Student: The target is a BFN domain-containing protein from Armatimonadota.

Target sequence: MSSPFDETSEDENRKPRSLDEKEVTVLGLWETREAAQADGPIEEVALVLRDGRGRRLSVHIGPFESMAIHNALQKVAPERPLTHDLLRNLIEKLGGRLSRVVIDDLWQGTYYAKLHIEREKAPALEIDCRPSDAIALALRFRAPISVAEHVLVEAAESE

Starting minibinder sequence: EDFTIKLFVTKNGDDIKIKVVVRDGDDVTVFEADDDDADELLEEIREINPDLADLALEIIDVALEAFDDPDFRSDGDGDDDSVIRLVFYSAAQ

A model of the two together, with the target as the first chain:
């Protein structure tokens, strides 16, 4: 039994900022290391993105989260298969294609992302995920990466 | 066309050392400089690929800003003799 009166959202109540996406590129990953040695343990990782106007966004992620991005950026063949390679294969085998990713919210210091997956003969999907996973998949699919304008503004204000 | 770049920036007191490793397939080229010689290093990279040199300049700029960021502190606060090493991974076309 469904309610015929459930119209909870209207265009006038939604801010255009959720639709204003700025394409970014992955500038790279920072890793800080405790020792001066190149192979010291990783202490912190930040994913750095840049938009077409040169605005930068640094998203702090875990060392394990960063590995899939690192391997894609450096074209490193890992010792074992990565989960994100499996995810790409599953998406493709199910007839999907990652059309883009977007970092679309910043809330209490945490960034949120969405995958946009197009499917042949089925509606497109939007899937919530961590920015690290979204970027790792976008790099494997060579899919566009975007950041919502309000996220770029809010991140700059927190500087 | 498919270049990967790894940049190491090490700060030891006031001494900054920069190392850039460029990989083009199986070919690996290494550039090294201190901060006084960064312009010469960037010119060498530019002879390979101007877009790569612009990227390297931006990454070096990011690294220098990071050295002033208190969020990248080591275990002990406030030791100016600490060595801070940043490793930056990027790719260019």
């Amino acid at each position: 039994m469904s309610s015929p009166f459930d119209e909870t959202s209207e265009d006038e109540n939604r801010k255009p900022r959720s639709l204003d996406e700025k394409e970014v590129t992955v500038l790279g990953l920072w890793e800080t290391r405790e020792a001066a040695q190149a192979d010291g343990p990783i202490e912190e990782v930040a994913l750095v993105l840049r938009d077409g106007r040169g605005r930068r966004l640094s998203v702090h992620i875990g060392p394990f989260e960063s590995m899939a991005i690192h391997n894609a950026l450096q074209k490193v063949a890992p010792e074992r298969p990565l989960t994100h390679d499996l995810l790409r294969n599953l998406i493709e085998k199910l007839g999907g294609r990652l059309s883009r990713v977007v970092i679309d919210d910043l809330w209490q210091g945490t960034y949120y992302a969405k995958l946009h997956i197009e499917r042949e003969k089925a509606p497109a999907l939007e899937i919530d995920c961590r920015p690290s996973d979204a970027i790792a998949l976008a790099l494997r699919f060579r899919a566009p990466i975007s950041v919502a304008e309000h996220v770029l503004v809010e991140a700059a204000e927190s500087e | 066309e498919d270049f990967t770049i790894k940049l190491f920036v090490t700060k030891n007191g006031d001494d900054i050392k920069i190392k850039v490793v460029v990989r083009d397939g199986d070919d690996v080229t290494v550039f090294e400089a201190d901060d006084d010689d960064a312009d010469e290093l960037l010119e060498e990279i530019r002879e390979i690929n101007p877009d790569l040199a612009d990227l390297a300049l931006e990454i070096i700029d990011v690294a220098l800003e990071a050295f002033d960021d208190p969020d990248f502190r080591s275990d002990g606060d406030g030791d100016d003799d600490s060595v801070i090493r940043l490793v930056f991974y990027s790719a260019a076309q």

Tutor: All the structures and binding changes we discuss are computed predictions, with no measurement to confirm them.

Student: Does F88M in the binder compromise recognition of the target?

Tutor: Yes, predicted recognition is compromised. Phe88, on the binder's fourth strand, rests against target Leu27, Gly28, Leu29 and Trp30. With methionine, no reliable bound arrangement emerges, which suggests that a flexible chain cannot replace the broad ring.

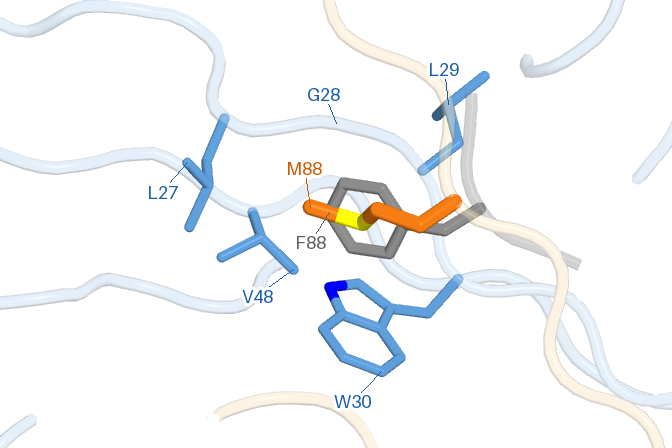
F88M near target Leu27 to Trp30, with the old side chain gray, the new one orange and target residues blue. In every panel, a dashed line is a polar contact in that particular model; a bond that most other predictions lack is treated as absent in the text.

Student: Suppose someone swaps in R85V. Is that an upgrade for binding?

Tutor: No, a predicted downgrade. Arg85, on the same strand, shares a backbone hydrogen bond with target Arg33. Valine could make that bond too and usually suits strands, yet the binder's placement becomes uncertain.

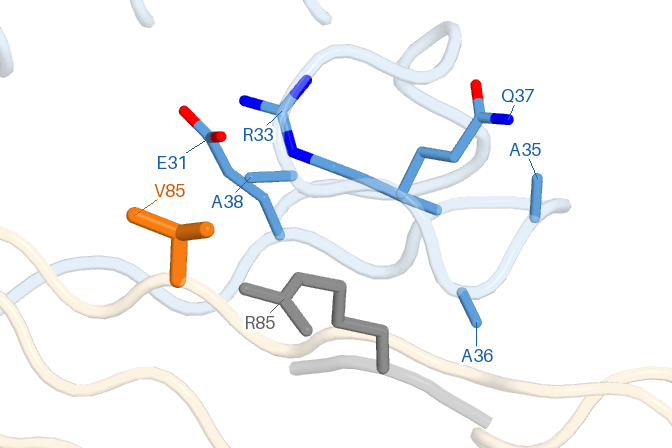
R85V overlaid on the earlier pose, near target Arg33 and Ala35.

Student: Is binding diminished in the R85I variant?

Tutor: Yes, it is predicted to be diminished, again without a dependable pose. Both branched hydrophobic replacements lose, so arginine's length or polarity may matter, though its backbone bond doesn't explain why.

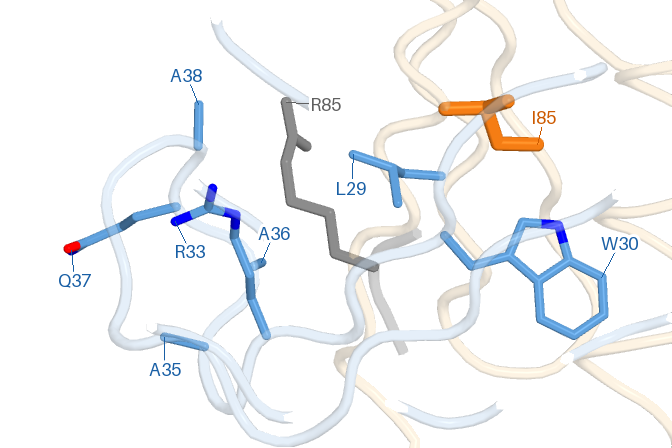
R85I overlaid on the earlier pose, near target Arg33 and Ala38.

Student: Would you keep the F88I variant or drop it?

Tutor: Drop it; predicted binding suffers badly. No convincing complex remains. Isoleucine, like methionine, is hydrophobic, so the target's Leu27 to Trp30 stretch probably needs phenylalanine's size and flat shape as well.

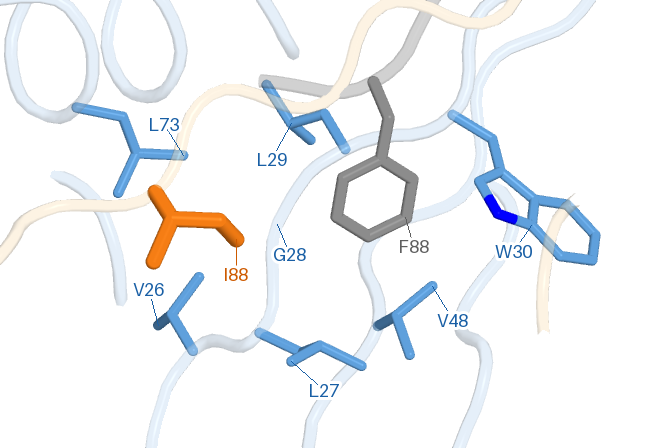
F88I overlaid on the earlier pose, near target Leu27 to Trp30.

Student: Imagine the best design so far with only R85V and A91L added. How does its affinity compare?

Tutor: Predicted affinity is lower. Ala91, in the loop after the binder's fourth strand, only grazes target Leu73 and Lys75, and the variant cannot be placed reliably. R85V already loses alone, and leucine doesn't rescue it.

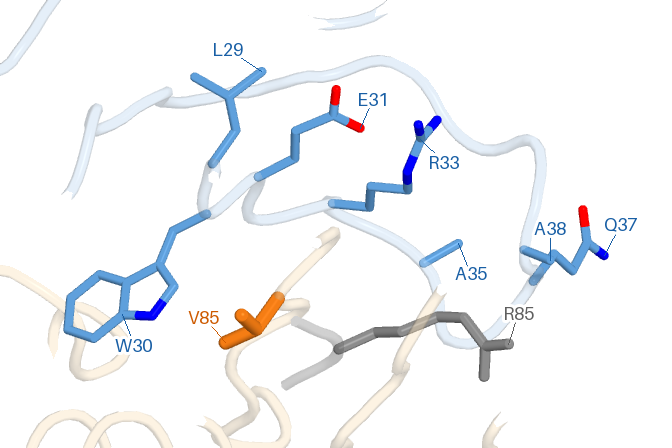
R85V overlaid on the earlier pose, near target Glu31 and Arg33.

Student: Do Y89F and A91L together compromise recognition?

Tutor: Yes, severely, in the prediction. Binder Tyr89 pairs its backbone with target Leu29, hydrogen-bonds to Glu31 and lies against His70 and Gln74. The variant has no trustworthy pose. Losing the hydroxyl could cost the Glu31 bond, but leucine may share the blame.

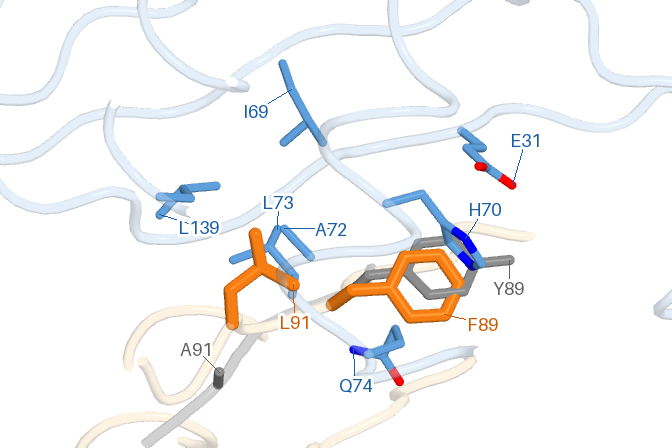
Y89F and A91L overlaid on the earlier pose, near target Glu31, His70 and Leu73.

Student: Would swapping in F8Y and F72L be an upgrade?

Tutor: No, a computed downgrade. Position 8, on the binder's first strand, makes no lasting contact either way. Loop residue Phe72 touches target Trp30, Thr32, Glu44, Ala46 and His60, whereas leucine reaches only Trp30. That smaller footprint is a plausible cause, though the substitutions aren't separated.

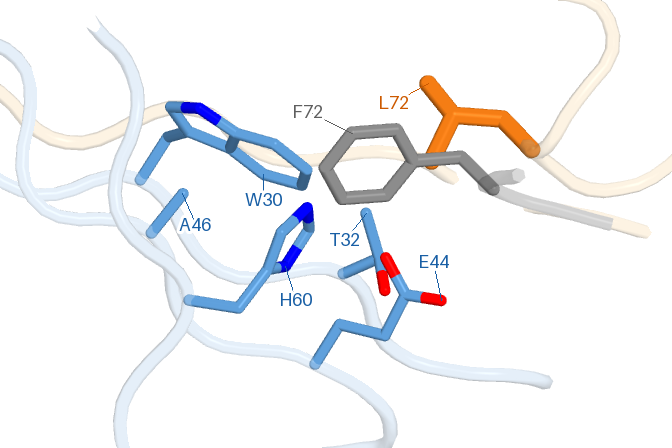
F72L with target Trp30, Thr32, Glu44, Ala46 and His60.

Student: Is binding diminished with E58M and R85H?

Tutor: Yes, modelled binding is diminished. Glu58, on the binder's second helix, lies against target Leu27 and Arg50 and forms a salt bridge with the latter. Neutral methionine keeps the packing but loses the bridge. His85 only skims target Glu31 and Arg33, without the backbone bond. Either loss could matter.

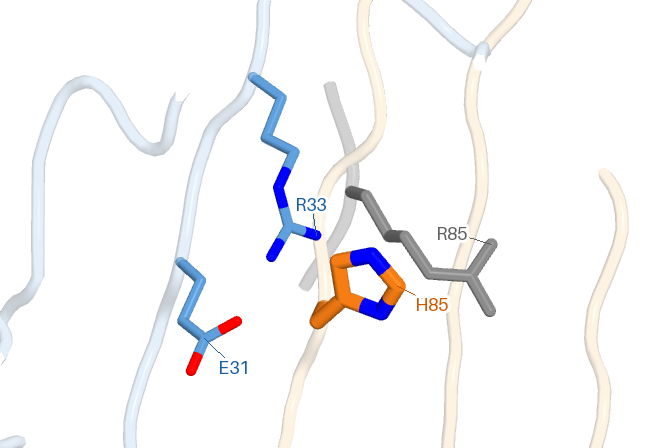
R85H near target Glu31 and Arg33, with the old binder overlaid on the new pose.

Student: Would you keep or drop D75L?

Tutor: Drop it; predicted binding suffers. Asp75, in a binder loop, sits near the similarly charged target Glu34. Leucine removes that apparent repulsion but merely brushes target Thr32. The contacts don't explain the loss.

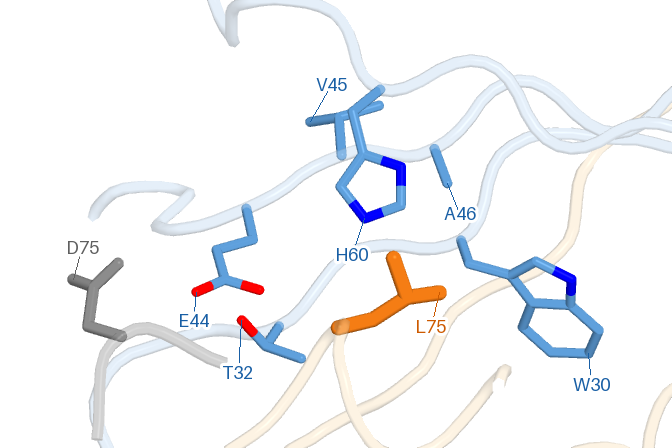
D75L near target Trp30, Thr32 and Glu44, with the old binder overlaid on the new pose.

Student: Imagine a version differing from the start only by V83N and V87T. How does its affinity compare?

Tutor: Predicted affinity is much higher, making this the best design so far. Binder loop residue Val83 hardly reaches target Glu34 and Ala36, whereas Asn83 forms a backbone hydrogen bond with Ala35. Binder Arg85 now rests on that alanine too. On the fourth strand, Thr87 preserves valine's backbone bond to target Glu31. Extended strand pairing may explain the gain, but neither substitution is tested alone.

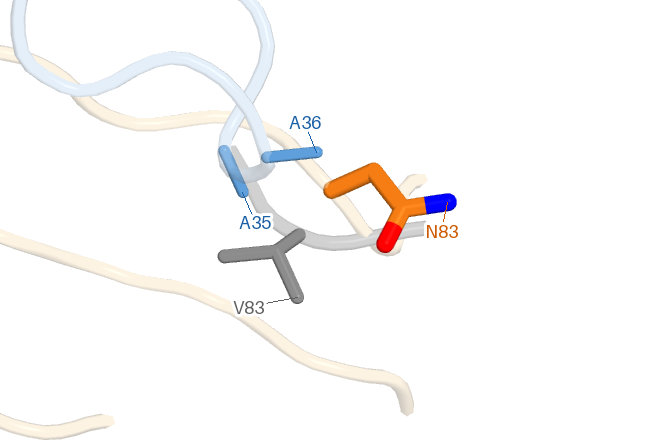
V83N with target Ala35 and Ala36.

Student: Does adding E58F and E65Q to that design compromise recognition?

Tutor: No, predicted recognition is about the same, so neither is carried forward. These helix substitutions remove Glu58's salt bridges to target Arg50 and Arg56, and Glu65's to Arg56. The binder shifts, with Phe58 against target Val48, Arg56 and Glu157, and Gln65 just reaching Glu157. New packing against target Leu27, Leu29 and Trp30 may offset the lost bridges and lost contacts with Gln74 and Lys75.

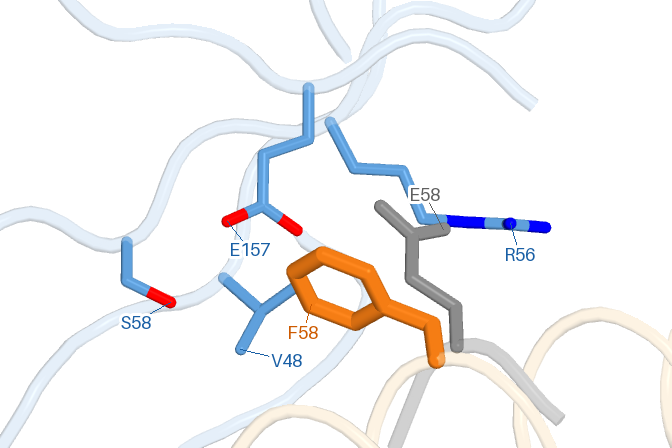
E58F near target Val48, Arg56 and Glu157, with the old binder overlaid on the new pose.

Student: Suppose someone swaps in T4P. Is that an upgrade?

Tutor: Yes, a predicted upgrade, and it joins V83N and V87T in the best design so far. Thr4, in the binder's opening loop, touches target Gln74 and Lys75. Proline makes no lasting contact, and binder Ile5, Lys6 and Tyr89 also let go of Gln74. However, binder Phe3 now settles against target His70, Leu73 and Gln74. Proline restricts the backbone, so it may help by positioning its neighbor's ring.

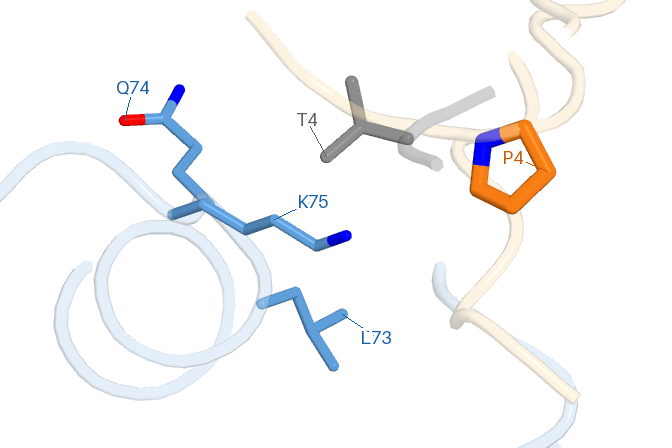
T4P with target Leu73, Gln74 and Lys75.

Student: Is binding diminished in the E58P variant?

Tutor: Yes, it is predicted to fall sharply. Proline touches only target Arg56, giving up both of Glu58's salt bridges and its packing on Leu27 and Arg50. Binder Val62 and Glu65 also lose target Arg56, and Ala66 loses target Trp30. Proline lacks the backbone hydrogen that helices use for bonding, so it may disturb this helix.

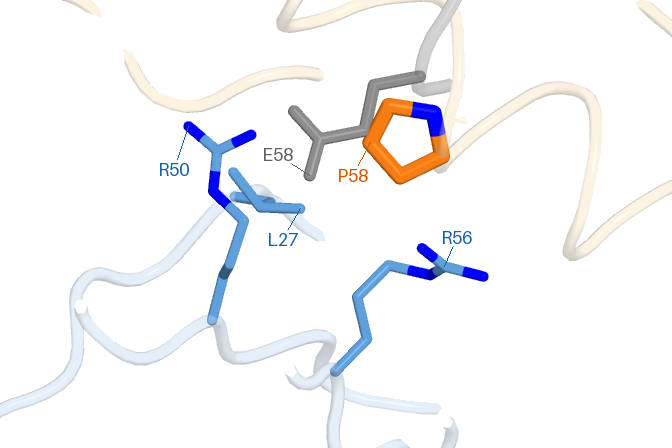
E58P with target Leu27, Arg50 and Arg56.

Student: Would you keep or drop a variant with E58L and I84S?

Tutor: Drop it; computed binding suffers. Leu58 also touches only target Arg56, and the helix's salt bridges disappear. On the fourth strand, Ile84 rests on target Thr32, while the smaller serine just grazes Arg33. New contacts with target Trp30 and Lys75 apparently don't compensate, and either substitution could be responsible.

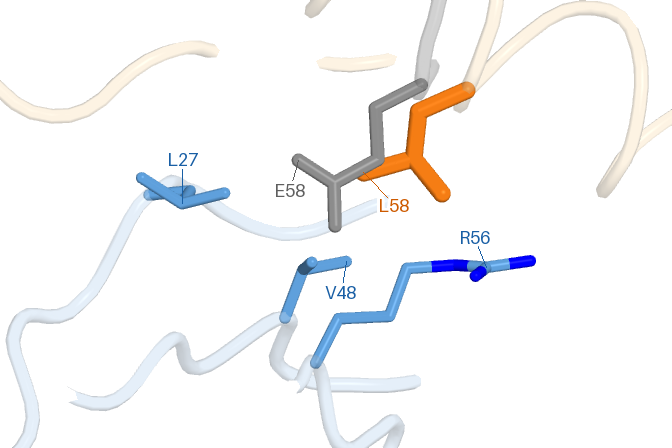
E58L near target Leu27, Val48 and Arg56, with the old binder overlaid on the new pose.

Student: Imagine L86I as the only change to the best design so far. How does affinity compare?

Tutor: Expected affinity is far lower. Leu86, on the fourth strand, spans target Trp30 and Thr32, while isoleucine keeps only Trp30. Binder Ile84 also loses Thr32, Arg85 its hydrogen bond to target Ala38, and Glu58 its bridge to target Arg56. The two side chains are equal in size, so branching nearer the backbone probably fits poorly here.

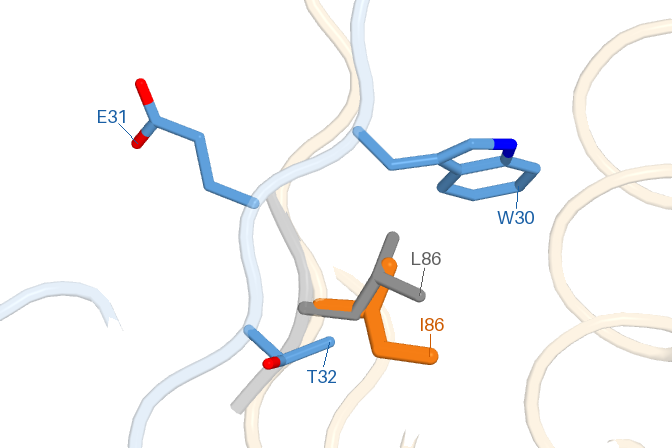
L86I with target Trp30, Glu31 and Thr32.

Student: Do R85V and L86I together compromise recognition?

Tutor: Yes, predicted recognition is badly compromised. Val85 keeps the backbone bond to target Arg33 and touches Ala36, but gives up arginine's contacts with Ala35 and Ala38. Ile86 again misses target Thr32, and binder Gln93 loses hydrogen bonds to target Val26 and Arg50. Removing a positive charge beside Arg33 brings no rescue.

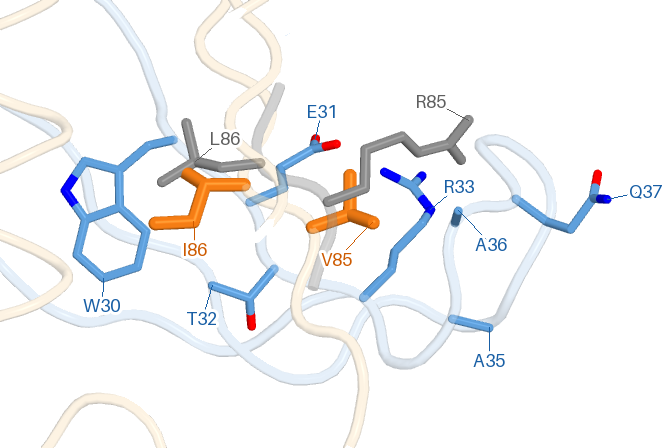
R85V and L86I with target Trp30, Thr32, Arg33 and Ala36.

Student: Would swapping in S74K and A91L be an upgrade?

Tutor: No, a large predicted downgrade, with no dependable complex. Ser74, in a binder loop, has no consistent target contact, but Ala91 by now rests on target Val26 and pairs its backbone with Leu27. Leucine may crowd that spot, although lysine could contribute.

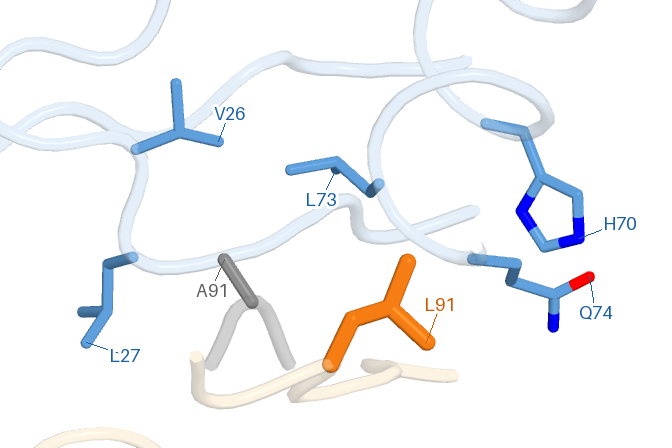
A91L near target Val26, Leu27 and Leu73.

Student: Is binding diminished when R85V and A91L go into the best design so far?

Tutor: Yes, greatly, according to the prediction. The binder's placement is again uncertain. The pair threatens both ends of the paired strand: Arg85's contacts with target Ala35 and Ala38, and Ala91's with target Val26 and Leu27. Having these to lose may be why it costs more here than in the starting design.

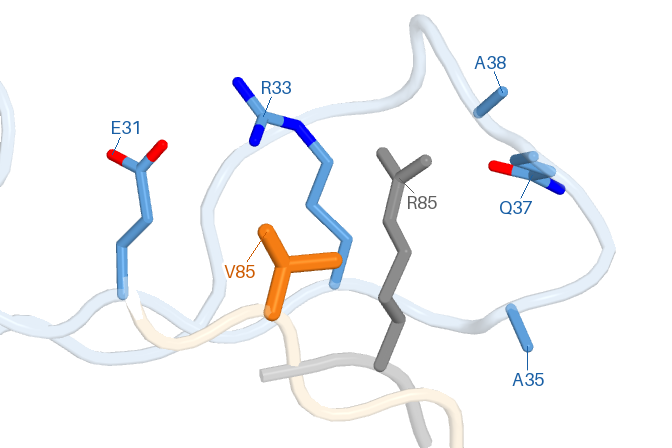
R85V overlaid on the earlier pose, near target Arg33, Ala35 and Ala38.

Student: Which design is best overall?

Tutor: The one carrying T4P, V83N and V87T. It has a confidently modelled interface and is predicted to bind far better than the start.

Final sequence: EDFPIKLFVTKNGDDIKIKVVVRDGDDVTVFEADDDDADELLEEIREINPDLADLALEIIDVALEAFDDPDFRSDGDGDDDSNIRLTFYSAAQ

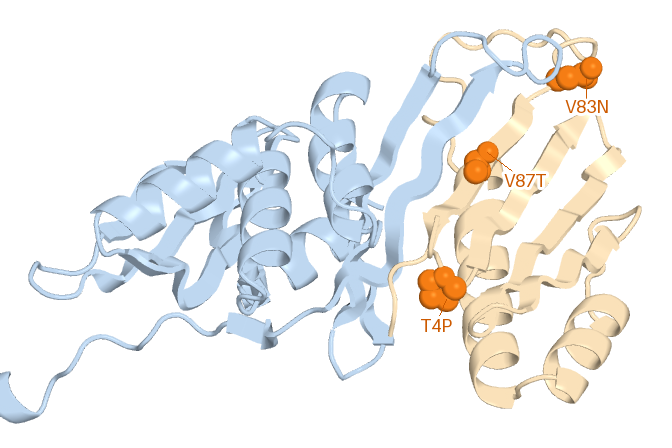
The final complex, with the target pale blue, the binder pale orange and the side chains changed by T4P, V83N and V87T as orange spheres.

Student: What does this target want from a binder?

Tutor: The predictions favor an extended strand, with binder positions 83, 85, 87, 89 and 91 making backbone bonds to target Ala35, Arg33, Glu31, Leu29 and Leu27. Along it they prefer the polar pair Asn83 and Thr87, long Arg85, leucine at 86, aromatic Phe88 and probably Tyr89 and small Ala91.

Around that strand, they favor Phe72 against target Trp30 and Thr32, and Phe3, next to a proline, against target His70 and Leu73. Acidic residues at 58 and 65 complement target Arg50 and Arg56, though Phe58 with Gln65 does about as well in a shifted pose.

They argue against valine or isoleucine at 85, isoleucine at 86, methionine or isoleucine at 88, leucine at 75 and proline at 58. Leucine at 91 is suspect too, though it appears only alongside other substitutions.